Mutating a minibinder against ketosteroid isomerase

The target is ketosteroid isomerase from Pseudomonadota.

Target sequence: MRKLLLAAAIALTTFATFSLAQPAVAAETGPAAEEQAIRGIHERMAGLVQARDAGAIKQLYAGDAVLMAPGEKAVVGNEAIGARWARQFGLQDLKFSLRTEQLIVSASGDLAHDRGTYDFAATLRQSPINDTGKYVLVWQKIDGQWKIIADIFNSDPAPAAK

Starting binder: MTDDEIIEEFLEEARNYEDDPEELLRLTFKYQKKIDGGELLKRAYFEFPQLQDLLINDEAADKIEDEVDEE

All structures and effects here are computed, not measured, and come from comparing predicted interfaces.

Step 1. Binder F29 (helix 2) rests against target R125, while K42 (helix 3) touches target I129, hydrogen-bonds to the N130 backbone and pairs with D131. What does F29→L + K42→E do? Prediction: The variant scores above the start and becomes the template, the best design so far. L29 only grazes R125. E42 keeps the backbone bond, and binder Y45 and F46 gain contact with I129, which may outweigh the lost salt bridge.

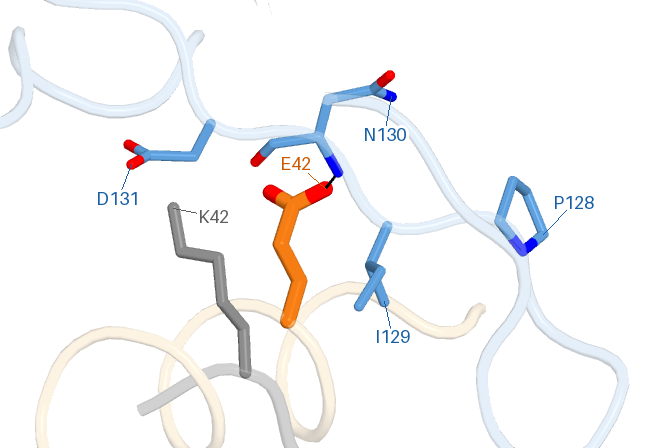
K42→E beside target P128 to D131, with the old side chain gray, the new one orange and target residues blue. In every panel, a dashed line is a polar contact in that particular model; the text goes by what most predictions agree on, which may be fewer bonds.

Step 2. Binder E42 bonds to target N130, F46 (helix 3) lies against target F120 and I129 to D131, and L55 (helix 4) meets target L124. How does E42→Q + F46→Y + L55→I fare? Prediction: The effect is strongly negative. No reliable binding arrangement emerges, so the cause cannot be traced.

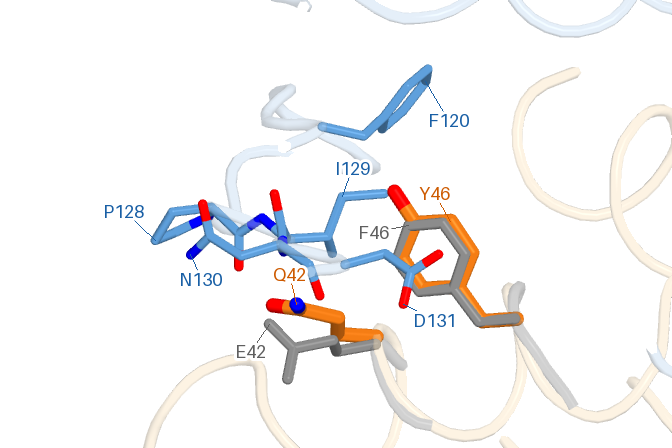
F46→Y + E42→Q, overlaid on the earlier pose, near target F120 and P128 to D131.

Step 3. Binder L29 skims target R125, and E42 contacts target I129 and N130. What follows from L29→F + E42→N? Prediction: This pair is superior by the score and becomes the template. The restored phenylalanine lies against R125 again, and N42 keeps the N130 backbone bond. Either may help: aromatic rings suit arginine's flat end group, and asparagine avoids a negative charge near target D131.

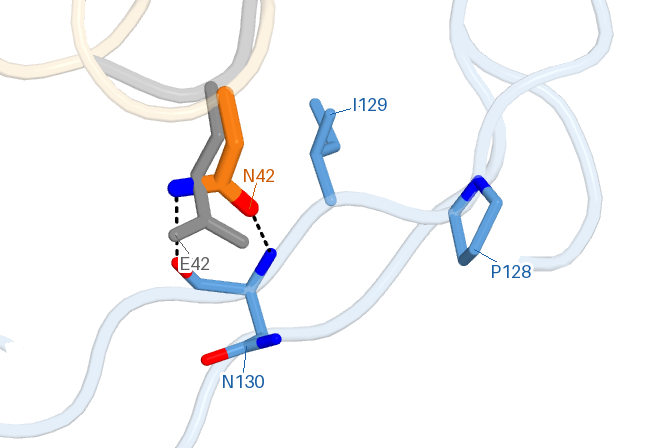
E42→N beside target P128, I129 and N130.

Step 4. Binder L41 (helix 3) touches target L124, and A61 (helix 5) touches target R125. What about L41→E + A61→L? Prediction: The variant scores far below the template. E41 pairs with R125 and L61 still meets it, but the binder shifts, and N42 bonds to the backbone of target P128 instead of N130. The new salt bridge seems a poor trade for the hydrophobic contact and original seating.

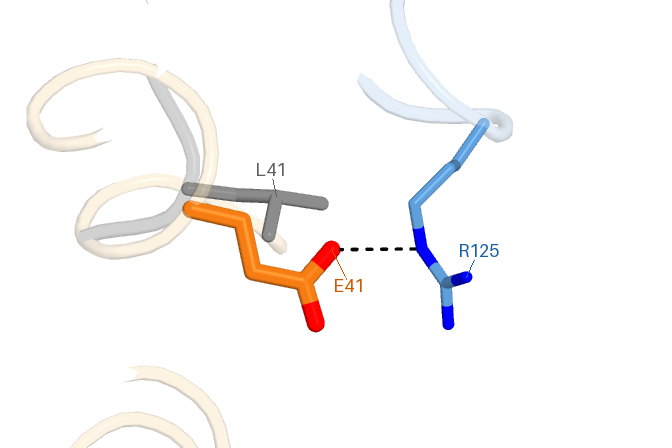
L41→E near target R125, with the old binder overlaid on the new pose.

Step 5. Binder E39 (helix 3) has no lasting target contact. Y45 (helix 3) hydrogen-bonds to target Q88 and touches L91, L124 and I129, while D62 (helix 5) pairs with target R125. What does E39→R + Y45→F + D62→Y do? Prediction: It is predicted to weaken binding greatly. R39 remains unengaged, F45 keeps the hydrophobic contacts but loses Q88, and Y62 touches R125 without a charge. Both lost polar interactions probably matter.

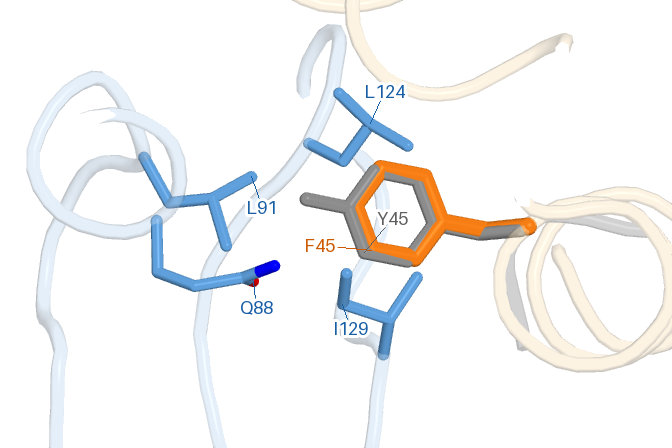
Y45→F among target Q88, L91, L124 and I129.

Step 6. Binder F46 spans target F120 and I129 to D131, and E65 (helix 5) forms a salt bridge with target R125. How does F46→I + E65→D compare? Prediction: It is inferior by the score. D65 preserves the bridge, but I46 reaches only D131, suggesting that the broad ring is missed.

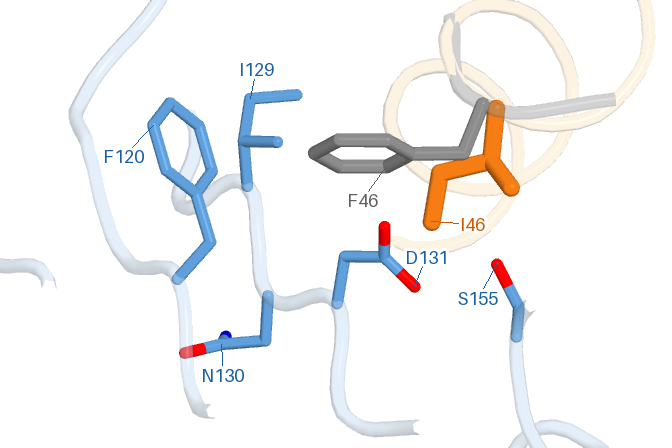
F46→I near target F120, I129 to D131 and S155.

Step 7. Binder E39 has no steady partner, and N42 bonds to the target's N130 backbone. What comes of E39→L + N42→F? Prediction: The effect is negative. L39 brushes target I129 to D131, and F42 meets target L91, F120 and I129. The binder shifts, losing the N130 bond and Y45's bond to target Q88; new backbone bonds elsewhere apparently do not compensate.

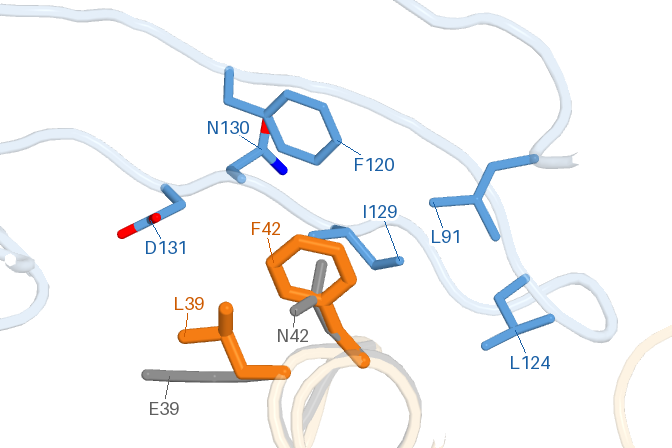
N42→F + E39→L near target L91, F120, L124 and I129 to D131, with the old binder overlaid on the new pose.

Step 8. Binder L40 (helix 3) and I64 (helix 5) make no steady target contact, while Y45 bonds to target Q88 amid L91, L124 and I129. What does L40→I + Y45→W + I64→A do? Prediction: The variant is more likely to bind, by the model, and becomes the template. W45 keeps the same partners, including the hydrogen bond, while I40 and A64 stay off the interface. The larger ring may fill the site better, though indirect help from the other two mutations is possible.

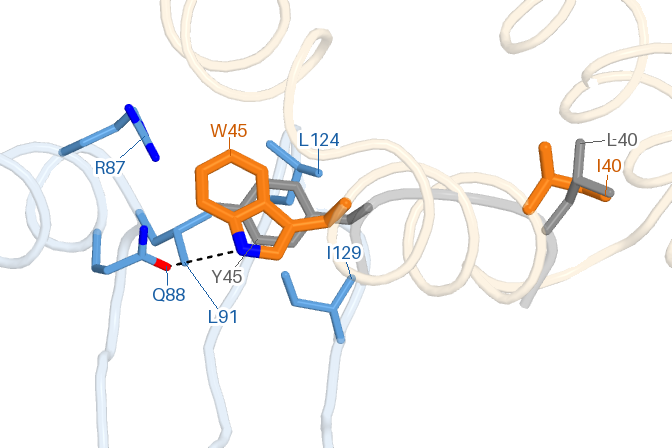
Y45→W + L40→I, with target R87, Q88, L91, L124 and I129.

Step 9. Binder F46 contacts target F120 and I129 to D131, while A61 and E65 meet target R125. How does F46→Y + A61→V + E65→R fare? Prediction: It scores far below the template. Y46 loses F120, and although V61 still touches R125, R65 hardly does. Replacing a salt bridge with a like charge is a likely cost, as is the lost aromatic contact.

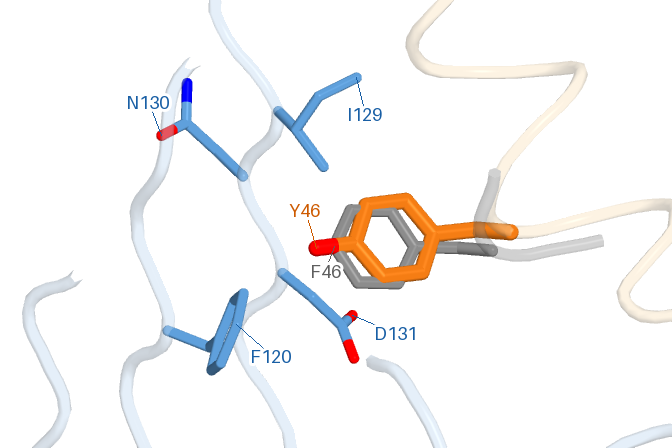
F46→Y beside target F120 and I129 to D131.

Step 10. Binder N42 bonds to the target's N130 backbone, and A61 rests against target R125. What about N42→L + A61→G? Prediction: The pair is predicted to weaken binding. L42 touches target I129 to D131 without the hydrogen bond, and G61 makes only faint contact with R125. Besides these losses, glycine may destabilize helix 5.

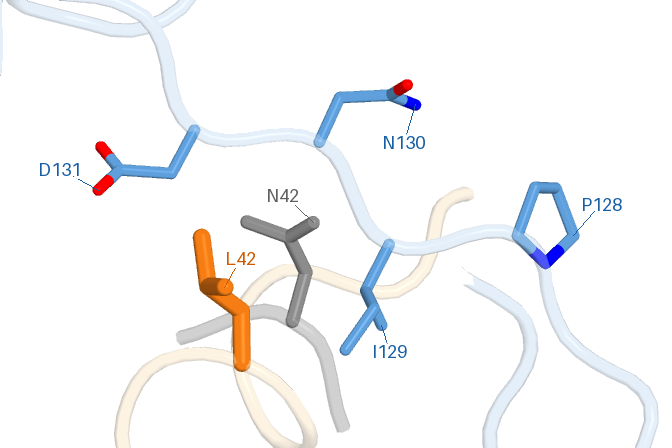
N42→L beside target P128 to D131.

Step 11. In binder helix 4, Q52 hydrogen-bonds to target R87 and Q88, and I56 sits against target G90. What follows from Q52→P + I56→E? Prediction: The effect is strongly negative, and the model cannot place the binder with confidence. Proline cannot make those side-chain bonds and may distort the helix, while glutamate puts charge into a nonpolar contact.

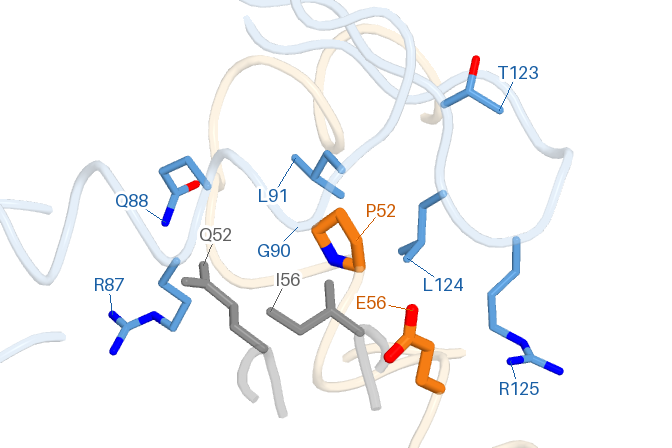
I56→E + Q52→P, overlaid on the earlier pose, near target R87, Q88, G90, L91 and T123 to R125.

Step 12. Binder F46 touches target F120 and I129 to D131, and P49 (helix 4) meets the target loop at G71 and E72. How does F46→Y + P49→I compare? Prediction: It is far inferior by the score. Y46 loses F120 and I129, and I49 keeps only E72. Tyrosine's hydroxyl may fit poorly beside those hydrophobic residues.

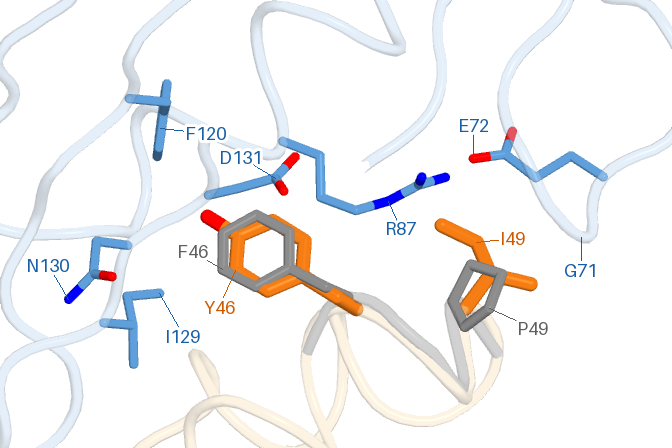
F46→Y + P49→I near target G71, E72, R87, F120 and I129 to D131.

Step 13. Binder D4 (helix 1) bonds to the backbone of target A161, F46 lies against target F120 and I129 to D131, and E65 pairs with target R125. What does D4→N + F46→Y + E65→Q do? Prediction: The variant is much less likely to bind, by the model. N4 disengages, Y46 again loses F120 and I129, and neutral Q65 only skims R125. These conservative-looking mutations each give up an interaction, and may share the blame.

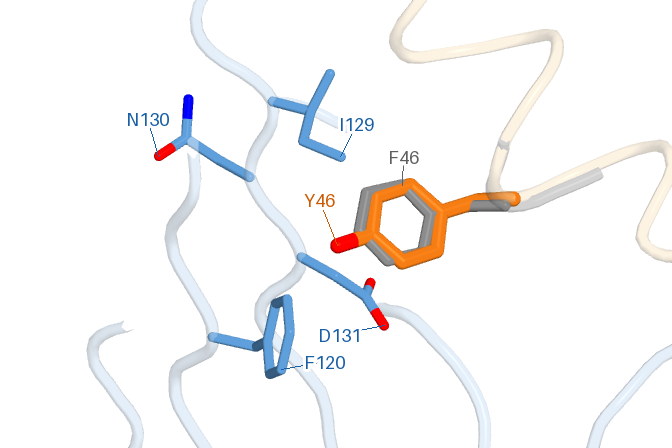
F46→Y next to target F120 and I129 to D131.

Step 14. Binder D4 bonds to target A161, F29 touches target R125, and D53 (helix 4) touches target R87. What comes of D4→I + F29→Q + D53→Q? Prediction: The effect is strongly negative. None of the new residues keeps a steady target contact. Backbone-mediated bonds to R125 appear at binder D58 and E59, but seem not to repay the losses.

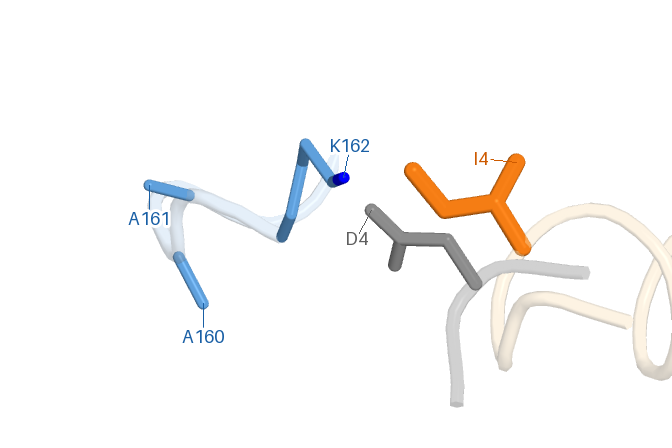
D4→I near target A160, A161 and K162.

Step 15. Binder L41 contacts target L124, and E65 pairs with target R125. How does L41→V + E65→R fare? Prediction: It scores far below the template. The shorter V41 meets target S127 instead, and R65 sits close to R125. Repulsion may explain why binder F29 and A61 also lose contact with that arginine.

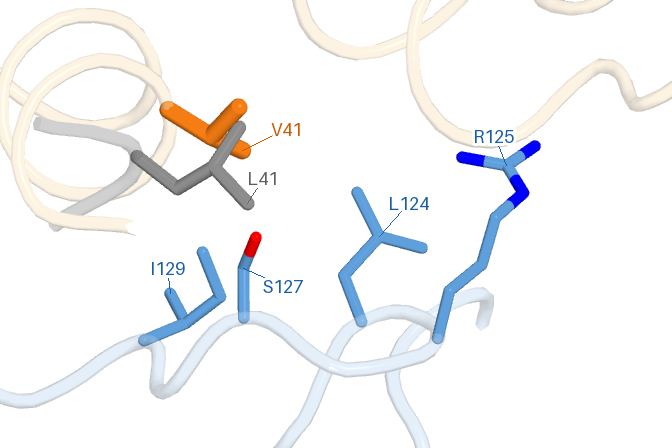
L41→V near target L124, R125, S127 and I129.

Step 16. Binder D4 bonds to target A161, and A61 touches target R125. What about D4→R + A61→E? Prediction: The pair is predicted to weaken binding sharply. R4 touches A161 without the hydrogen bond. E61 forms a salt bridge with R125, but binder D62 and E65 lose theirs, so the added acid seems to compete with its neighbors.

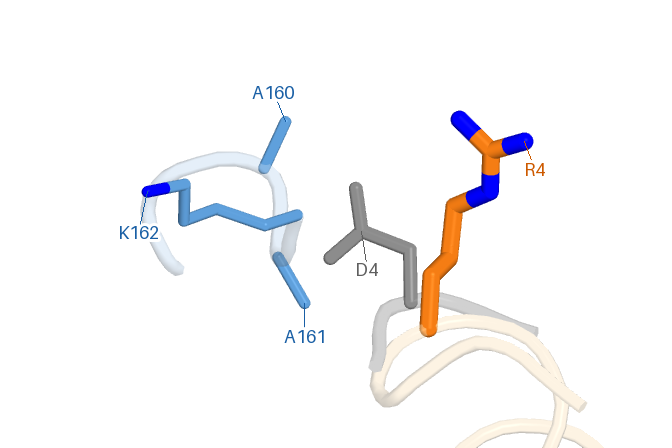
D4→R near target A160, A161 and K162.

Step 17. Binder G37, in a loop, has no steady target contact; D58 (helix 5) grazes target R125, and A61 rests against it. What does G37→K + D58→S + A61→Y do? Prediction: The variant is inferior by the score. K37 brushes target P128, S58 still grazes R125, and Y61 lies against it. Binder F29 and E65 lose R125, perhaps crowded out by the tyrosine.

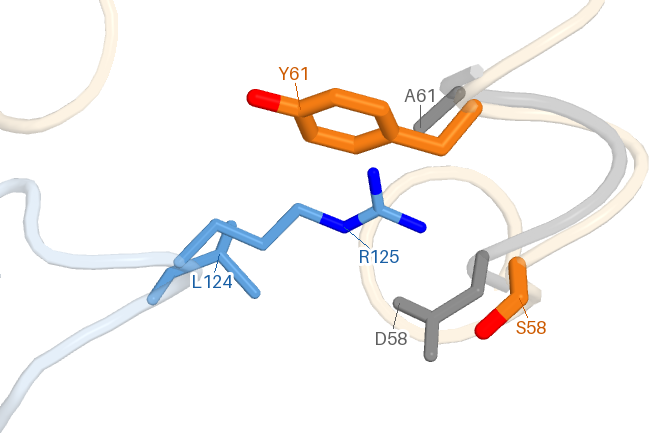
A61→Y + D58→S beside target L124 and R125.

Step 18. Binder F46 spans target F120 and I129 to D131, and I56 sits against target G90. How does F46→L + I56→K compare? Prediction: The effect is strongly negative, with no dependable placement of the binder. Losing the ring and charging a nonpolar contact are both plausible causes.

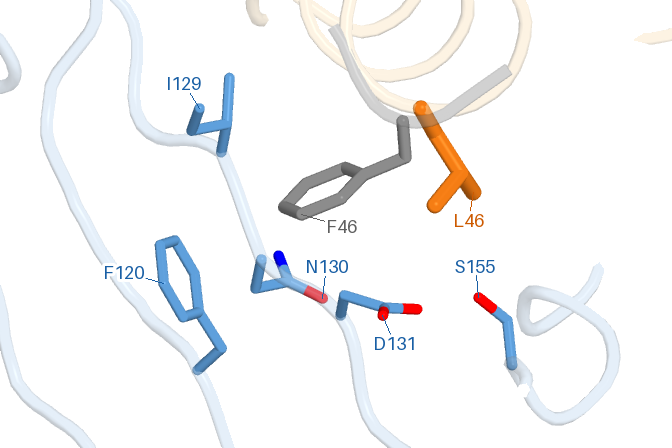
F46→L, overlaid on the earlier pose, near target F120, I129 to D131 and S155.

The best design is the template from step 8, which differs from the start by L40→I + K42→N + Y45→W + I64→A. It scores far above the start, and its interface is predicted with confidence.

Final binder: MTDDEIIEEFLEEARNYEDDPEELLRLTFKYQKKIDGGEILNRAWFEFPQLQDLLINDEAADKAEDEVDEE

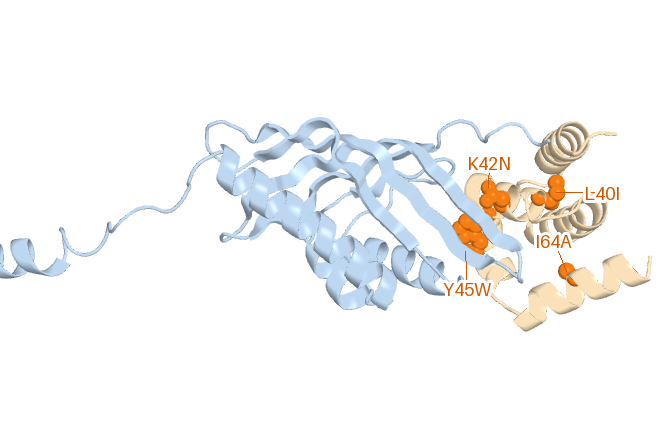
The final complex, with the target pale blue, the binder pale orange and side chains that differ from the start as orange spheres.

Because mutations always came in groups, preferences at single positions are inferences. In binder helix 3, the predictions favor leucine at 41 against target L124 and a polar residue at 42, such as asparagine, that bonds to the target's N130 backbone. They favor a large aromatic at 45 that can hydrogen-bond to target Q88 while covering L91, L124 and I129, and phenylalanine at 46 against target F120 and I129.

Around target R125, the favored binder residues are F29, a small A61 and the acids D62 and E65. At the edges, the predictions favor keeping binder P49 against target G71 and E72, Q52 and D53 at target R87, a nonpolar I56 at target G90, and D4 at target A161.

They disfavor hydrophobic residues at binder position 42, tyrosine or aliphatic residues at 46, proline at 52, charge at 56, replacing the alanine at 61, and a positive or neutral residue at 65.